The target is the cell envelope integrity protein TolA, from Enterobacteriaceae.

Target sequence: MFAPSLGNLGSPTFPPEHSKIVVYAAQIRNAIVAEMYEPDAYKGKTCSIRIYLQPDGSVNSATAKEGDAKLCKAAISAITRAKIPAAPDNETYQRVKNAALDFRL

Starting minibinder: EEARRRLYGDNVEFDPDGRIRPRPFEVEGRTVTRSAPGALLFEDDGVLHIVFVSYDPDASEAEARARARRFAREVIEALQ

Folding the sequences together gives this model.
Amino acid sequence: MFAPSLGNLGSPTFPPEHSKIVVYAAQIRNAIVAEMYEPDAYKGKTCSIRIYLQPDGSVNSATAKEGDAKLCKAAISAITRAKIPAAPDNETYQRVKNAALDFRL
Amino acid sequence: EEARRRLYGDNVEFDPDGRIRPRPFEVEGRTVTRSAPGALLFEDDGVLHIVFVSYDPDASEAEARARARRFAREVIEALQ
Repeated sequence: MFAPSLGNLGSPTFPPEHSKIVVYAAQIRNAIVAEMYEPDAYKGKTCSIRIYLQPDGSVNSATAKEGDAKLCKAAISAITRAKIPAAPDNETYQRVKNAALDFRL
Repeated sequence: EEARRRLYGDNVEFDPDGRIRPRPFEVEGRTVTRSAPGALLFEDDGVLHIVFVSYDPDASEAEARARARRFAREVIEALQ
């Protein structure tokens, strides 16, 4: 058994607080993309959606603001099915809970 | 390394000590972070925007950056 000579020098650490927002946004994006089928069918189409998340990652609401009707419907369906993980902490949740999702396919 | 790939996908860069390295750039006065070839982040008026762009696995880094800048510009212009 051995004590480190200078604590945690040289060890990987979890990213800083601002990196948590980037990580959680990527998790949200990946969860939604996993539920989108035939994205090539919407090539050149756009949709803008506002979502409101709960702390546990469930989607309280998803509202299409503008875009191609078929893409928006598909995106909302994917958002509804997405298995979004819980926010890592309350500070990150507060920054992300009311996000705008912009699809440019 | 595998756990990070599962959480972040293949599209997030890491610096030498394992931290996420966002790639920010400016578009019409807004700072846009490209966290992945098919994902862009920026904030406008307190709202976090996550931009889902189509992903071309054969595109060069330069092509991916140019596409990301174009789509970010389109989204930001639509807000104005």

All structures and binding effects here come from computation, not measurement.

The first round changes the binder's leucine 7 to tyrosine, tyrosine 8 to arginine and aspartate 17 to glutamate. The prediction is about level, so the starting design stays. Positions 7 and 8, which only grazed target Asn30, now rest against target Val33 and Ala34, respectively, while position 17 has no lasting contact either way. Added contacts need not improve a design.

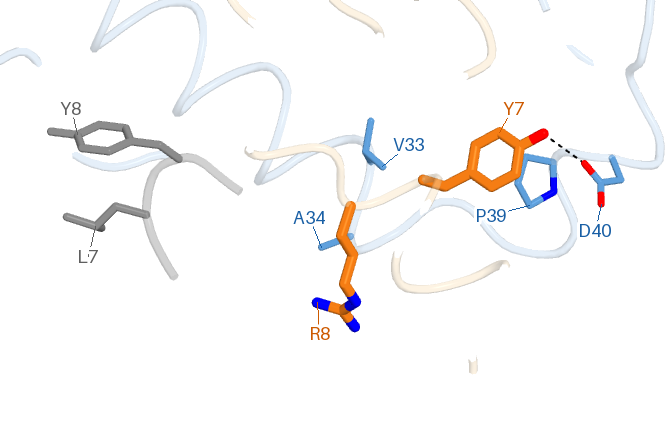
Leucine 7 to tyrosine and tyrosine 8 to arginine, with old side chains in gray overlaid on the new pose, new ones in orange, and target Val33 and Ala34 in blue. Only one of the repeated predictions is pictured each time, with dashes for its possible hydrogen bonds; some don't hold up in repeat predictions, and the text doesn't count them.

Next, glycine 9 to leucine, leucine 48 to lysine and glutamate 74 to threonine are expected to hurt greatly. The variant has no reliable pose, so its contacts are unknown. Binder Leu48 lay against target Val96, and a charge in that nonpolar setting may be costly, though the other edits could share the blame.

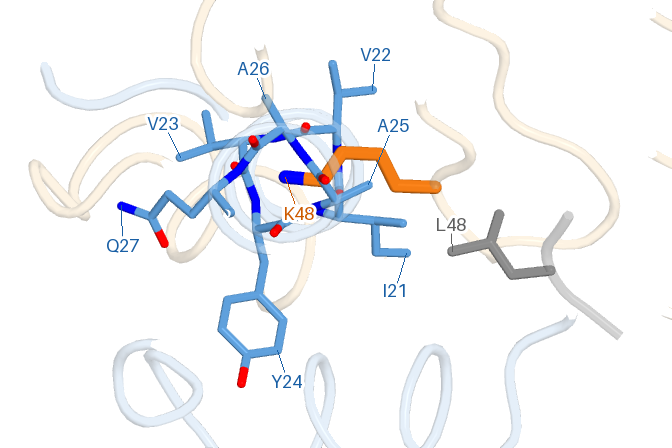
Leucine 48 to lysine, overlaid on the earlier pose, with target residues Ile21 through Gln27.

With aspartate 17 to phenylalanine, glutamate 43 to arginine and isoleucine 50 to valine, the binder comes out behind the starting design in the prediction. Again, its placement is uncertain. Binder Ile50 reached target Ala25 and Leu101, and valine, one carbon smaller, may fill that space less well.

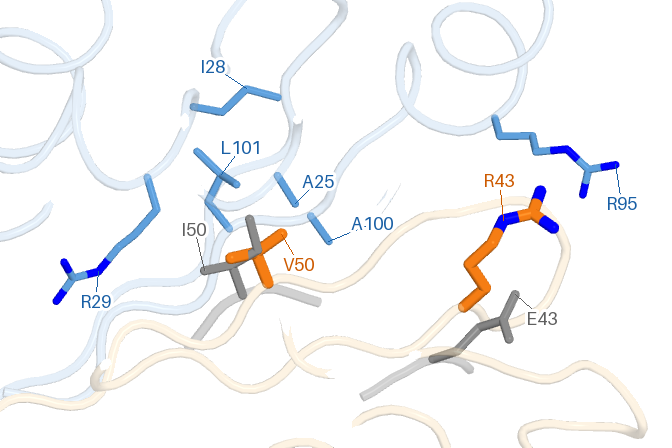
Isoleucine 50 to valine and glutamate 43 to arginine, with target Ala25, Arg95 and Leu101.

Isoleucine 20 to leucine, alanine 39 to phenylalanine and valine 53 to alanine are expected to help, and this becomes the best design so far. On the binder's third strand, Ala39 met only target Arg29, whereas Phe39 also covers Ala25 and Ala26. Those small helix residues plausibly leave room for a broad ring. Binder Leu20 also settles against target Val22 and Val23, while position 53 stays marginal, so the ring cannot take sole credit.

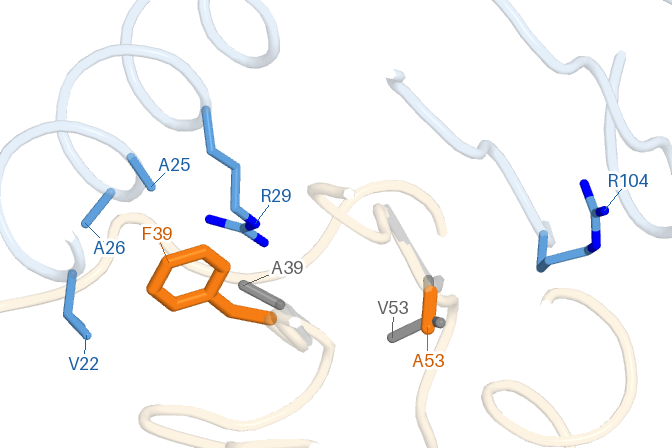
Alanine 39 to phenylalanine and valine 53 to alanine, with target Ala25, Ala26, Arg29 and Arg104.

On that design, leucine 41 to phenylalanine, serine 54 to tyrosine and valine 75 to threonine come out far behind in the prediction. Position 41 keeps target Val22 but loses Ala25, and position 54 loses its hydrogen bond to the backbone of target Leu105. Both rings may be too bulky. New polar links from binder Thr75 and Glu74 to target Arg104 apparently do not compensate.

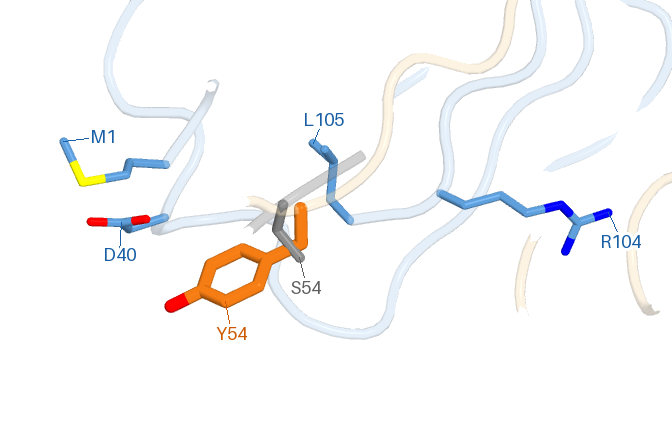
Serine 54 to tyrosine, with target Asp40, Arg104 and Leu105.

Changing proline 22 to glutamine and phenylalanine 71 to threonine puts the binder ahead in the prediction, and both edits are kept. Binder Pro22 had no stable contact, while Gln22 brushes target Phe14, Pro15 and Val22. Position 71 lies against target Arg104 either way. Elsewhere, binder Leu41 and Leu48 pick up target Phe14, and binder Leu20 picks up target Ser19, so removing the rigid proline may let this region fit more closely.

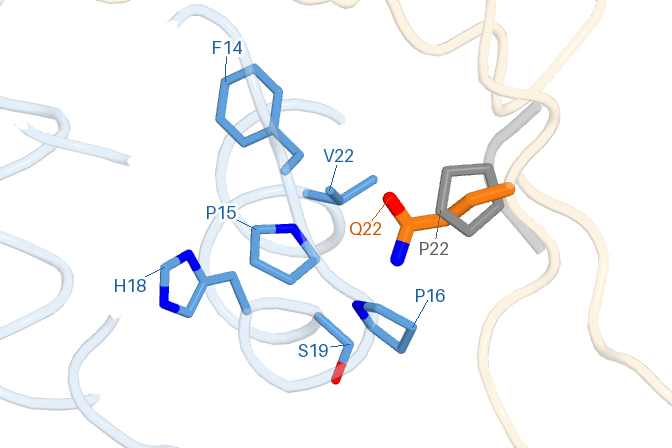
Proline 22 to glutamine, with target Phe14, Pro15 and Val22.

The next round changes aspartate 10 to leucine, leucine 20 back to isoleucine and valine 75 to isoleucine. It is expected to help and gives a new best design so far. Local contacts explain little: Leu10 stays peripheral, Ile20 gives up target Val23, and Ile75 keeps target Asp102 and Arg104. The benefit may lie around target Arg29, which now hydrogen bonds to the binder backbone at Gly38 and Val51 instead of Pro37.

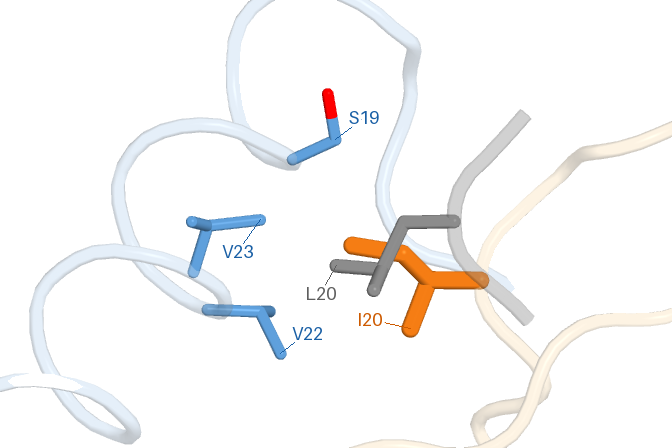
Leucine 20 to isoleucine, with target Ser19, Val22 and Val23.

Glycine 9 to leucine, glutamine 22 to methionine and leucine 48 to phenylalanine fall far behind in the prediction. In the best design so far, Gln22 hydrogen bonds to the backbone of target Phe14, and nonpolar methionine loses that bond. Position 48 trades target Val96 for Arg95, the binder shifts, and its Ile20 leaves the target helix. Leucine 9 has now appeared in two large setbacks, hinting that this loop needs glycine's flexibility.

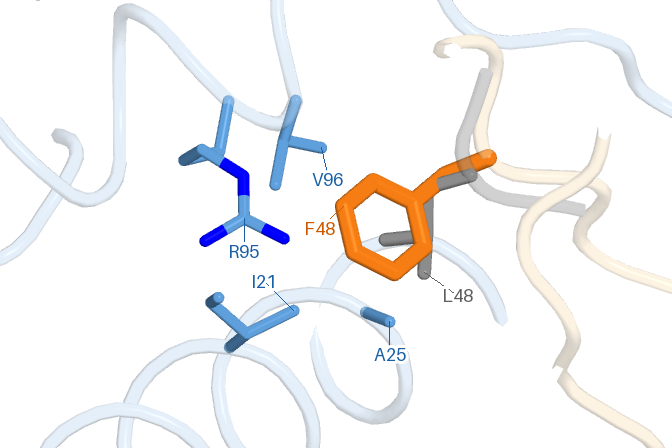
Leucine 48 to phenylalanine, with target Ile21, Arg95 and Val96.

Leucine 10 to aspartate, proline 37 to glutamine and serine 54 to methionine are expected to hurt and are set aside. Binder Met54 reaches target Pro39 but lacks serine's backbone pairing with target Arg104, which may fray the end of the paired strands. Position 10 loses its faint contacts, and position 37 still only skims target Arg29.

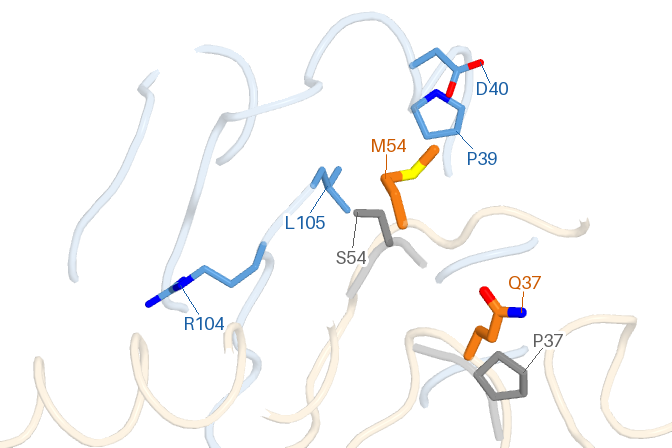
Serine 54 to methionine and proline 37 to glutamine, with target Pro39, Arg104 and Leu105.

Pairing tyrosine 8 to leucine with valine 51 to aspartate leaves the binder far behind in the prediction. Binder Tyr8 lay across target Val33, Pro39 and Leu105, and leucine holds none of them. Both edited positions lose their backbone hydrogen bonds to target Arg29, and the binder moves. Aspartate also suits strands poorly and brings a negative charge near target Asp102, so either edit could be responsible.

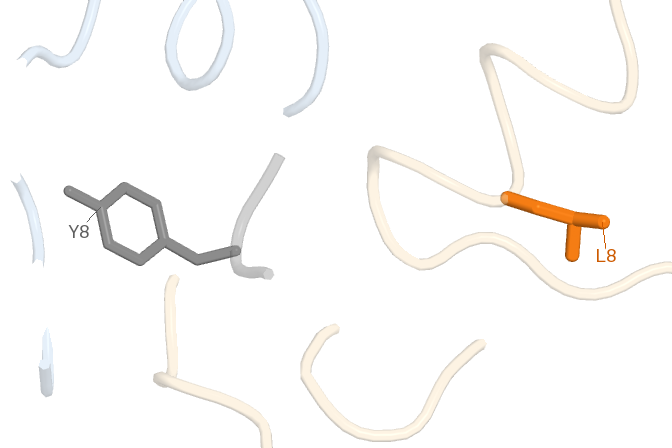
Tyrosine 8 to leucine, with the old binder overlaid on the new pose and no target residue near enough to draw.

Leucine 48 to phenylalanine and phenylalanine 52 to tyrosine make little predicted difference, so neither is adopted. This time Phe48 keeps target Val96 and adds Ala25 and a backbone bond to Asn98. Tyr52 loses target Ile32 and Leu101 and gains Leu105, perhaps because its hydroxyl resists burial. Gains and losses may cancel, but phenylalanine 48 looks tolerable, which casts more suspicion on its earlier companions at positions 9 and 22.

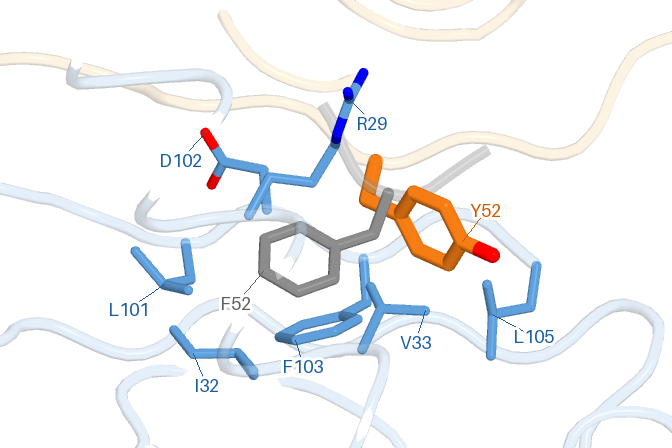
Phenylalanine 52 to tyrosine, with target Ile32, Val33, Leu101, Phe103 and Leu105.

A round of tyrosine 8 to glutamine, phenylalanine 39 to aspartate and isoleucine 50 to tyrosine is expected to hurt badly. Gln8 retains only target Val33. Asp39 forms a salt bridge with target Arg29 but no longer covers Ala25 and Ala26. Tyr50 keeps its backbone bonds yet loses target Ile28 and Leu101, as though too large to fit between helix and strand. The salt bridge seems a poor trade for so much nonpolar contact.

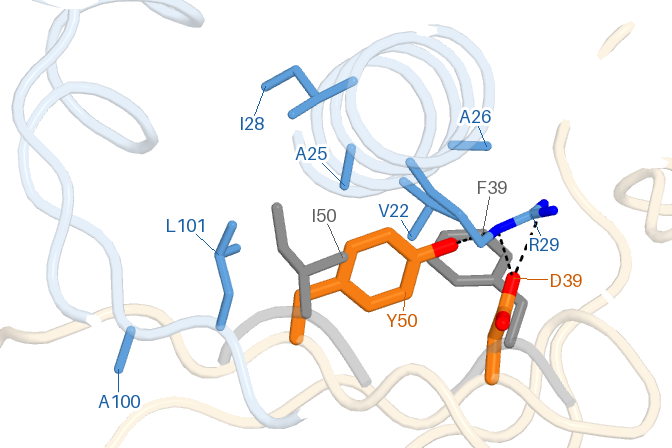
Isoleucine 50 to tyrosine and phenylalanine 39 to aspartate, with target Ala25, Ile28, Arg29 and Leu101.

Leucine 10 to lysine, threonine 33 to valine and histidine 49 to tyrosine come out behind in the prediction. Tyr49 still sits against target Ala100 but lacks histidine's hydrogen bond to target Asp102. Val33 keeps target Phe14, although binder Gln22 lets go of it, and Lys10 puts a positive charge near target Arg29. Any of these could contribute.

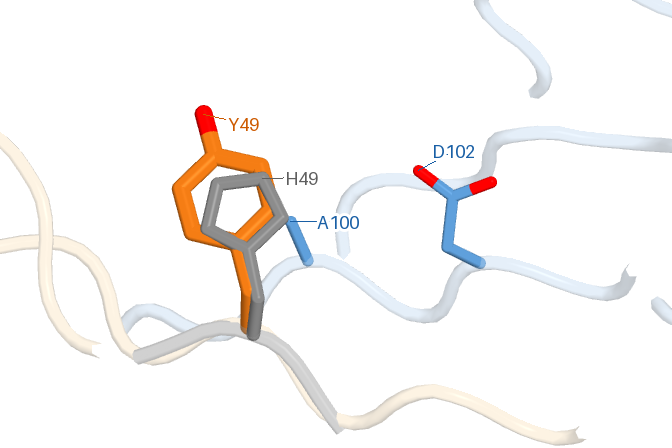
Histidine 49 to tyrosine, with target Ala100 and Asp102.

Changing arginine 19 to proline and threonine 33 to arginine is expected to hurt. Position 19 loses its hold on target Pro16, and the long Arg33 lies against target Val22 instead of Phe14. Binder Ile20 also loses target Ser19, suggesting a looser fit around the start of the target helix.

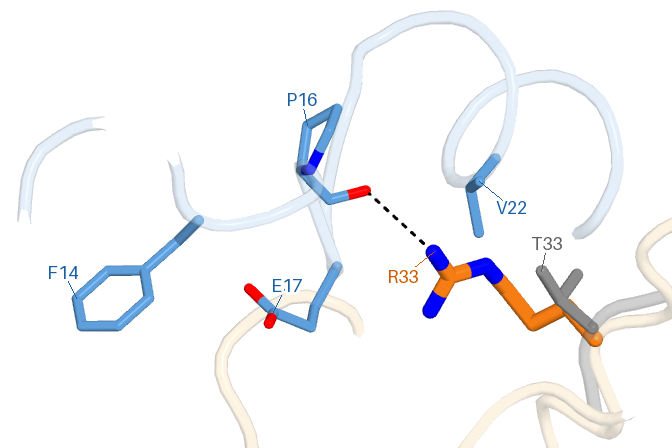
Threonine 33 to arginine, with target Phe14, Pro16 and Val22.

With glutamate 26 to lysine, phenylalanine 42 to valine and isoleucine 50 to valine, the design drops far behind in the prediction. Val50 keeps its backbone bonds and target Leu101 but no longer reaches Ala25 or Ile28, consistent with an underfilled pocket. Positions 26 and 42 lose only slight contacts, though removing the Phe42 ring might also unsettle the binder's own fold.

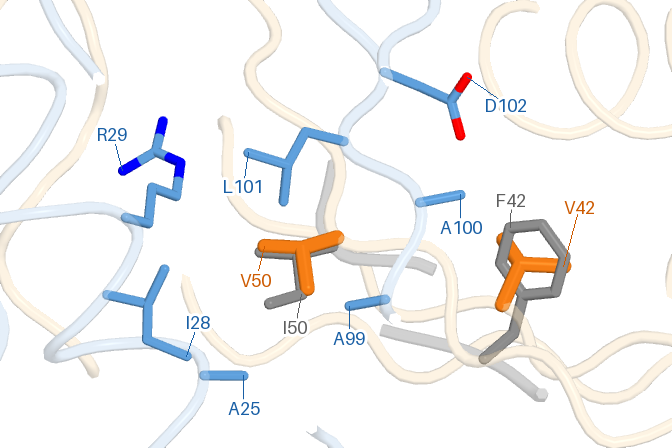
Isoleucine 50 to valine and phenylalanine 42 to valine, with target Ala25, Ile28, Leu101 and Asp102.

Glutamine 22 to proline, phenylalanine 39 to leucine and isoleucine 75 to valine are expected to hurt. Pro22 meets target Glu17 instead of Phe14 and cannot donate glutamine's hydrogen bond. Leu39 misses target Ala25, while Val75 has the same partners as isoleucine. Binder Val51 also loses its bond to target Arg29. The pattern supports, without isolating, the value of Gln22 and Phe39.

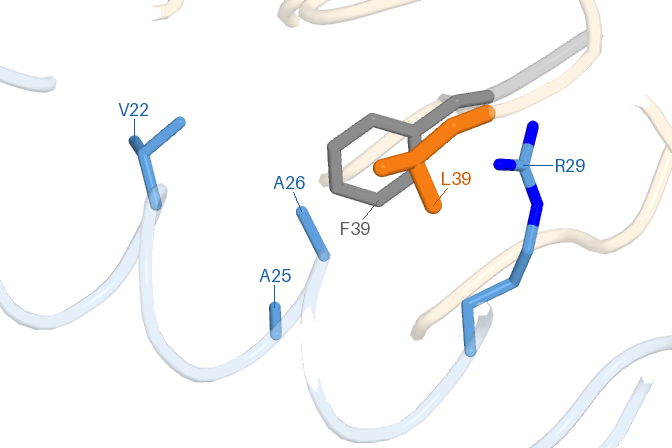
Phenylalanine 39 to leucine, with target Ala25, Ala26 and Arg29.

The best design overall comes from the seventh round and is far ahead of the start in the prediction, with a confidently modelled interface. It differs from the start by Leu10, Gln22, Phe39, Ala53, Thr71 and Ile75.

Its sequence: EEARRRLYGLNVEFDPDGRIRQRPFEVEGRTVTRSAPGFLLFEDDGVLHIVFASYDPDASEAEARARARRTAREIIEALQ

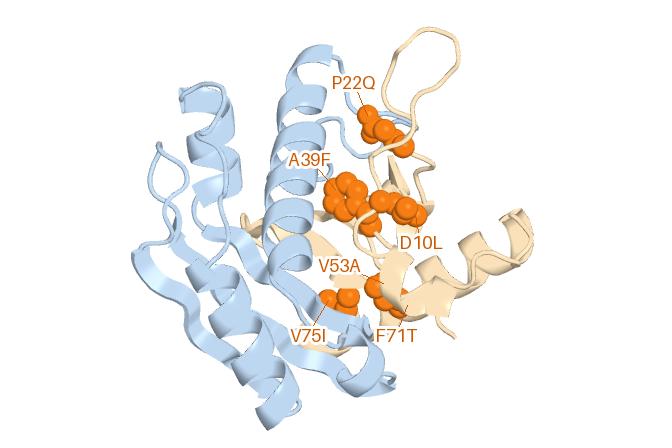
The whole complex, with TolA in pale blue, the binder in pale orange and side chains that differ from the start as orange spheres.

For TolA, the predictions favor a binder that pairs its backbone at positions 48, 50, 52 and 54 with target Ala100, Asp102 and Arg104, while filling the nonpolar space between that strand and the neighboring helix. Because edits came in groups, individual preferences are inferences. Position 48 suits leucine and can tolerate phenylalanine, 50 suits isoleucine over valine or tyrosine, and 52 accepts either phenylalanine or tyrosine. Histidine at 49 supplies a hydrogen bond to target Asp102, and a small serine suits 54.

Along the target helix, the predictions favor a broad ring at binder position 39, aliphatic side chains at 20 and 41, and backbone groups available to target Arg29. At the edges, binder Tyr8 covers target Val33, Pro39 and Leu105, binder Arg19, Gln22 and Thr33 hold the region of target Phe14 and Pro16, and binder Thr71 and Ile75 meet target Arg104. The changes to avoid are those seen in designs predicted to fall behind: charges at 39, 48 or 51, extra bulk at 9, 41 or 54, and salt bridges gained at the expense of nonpolar packing.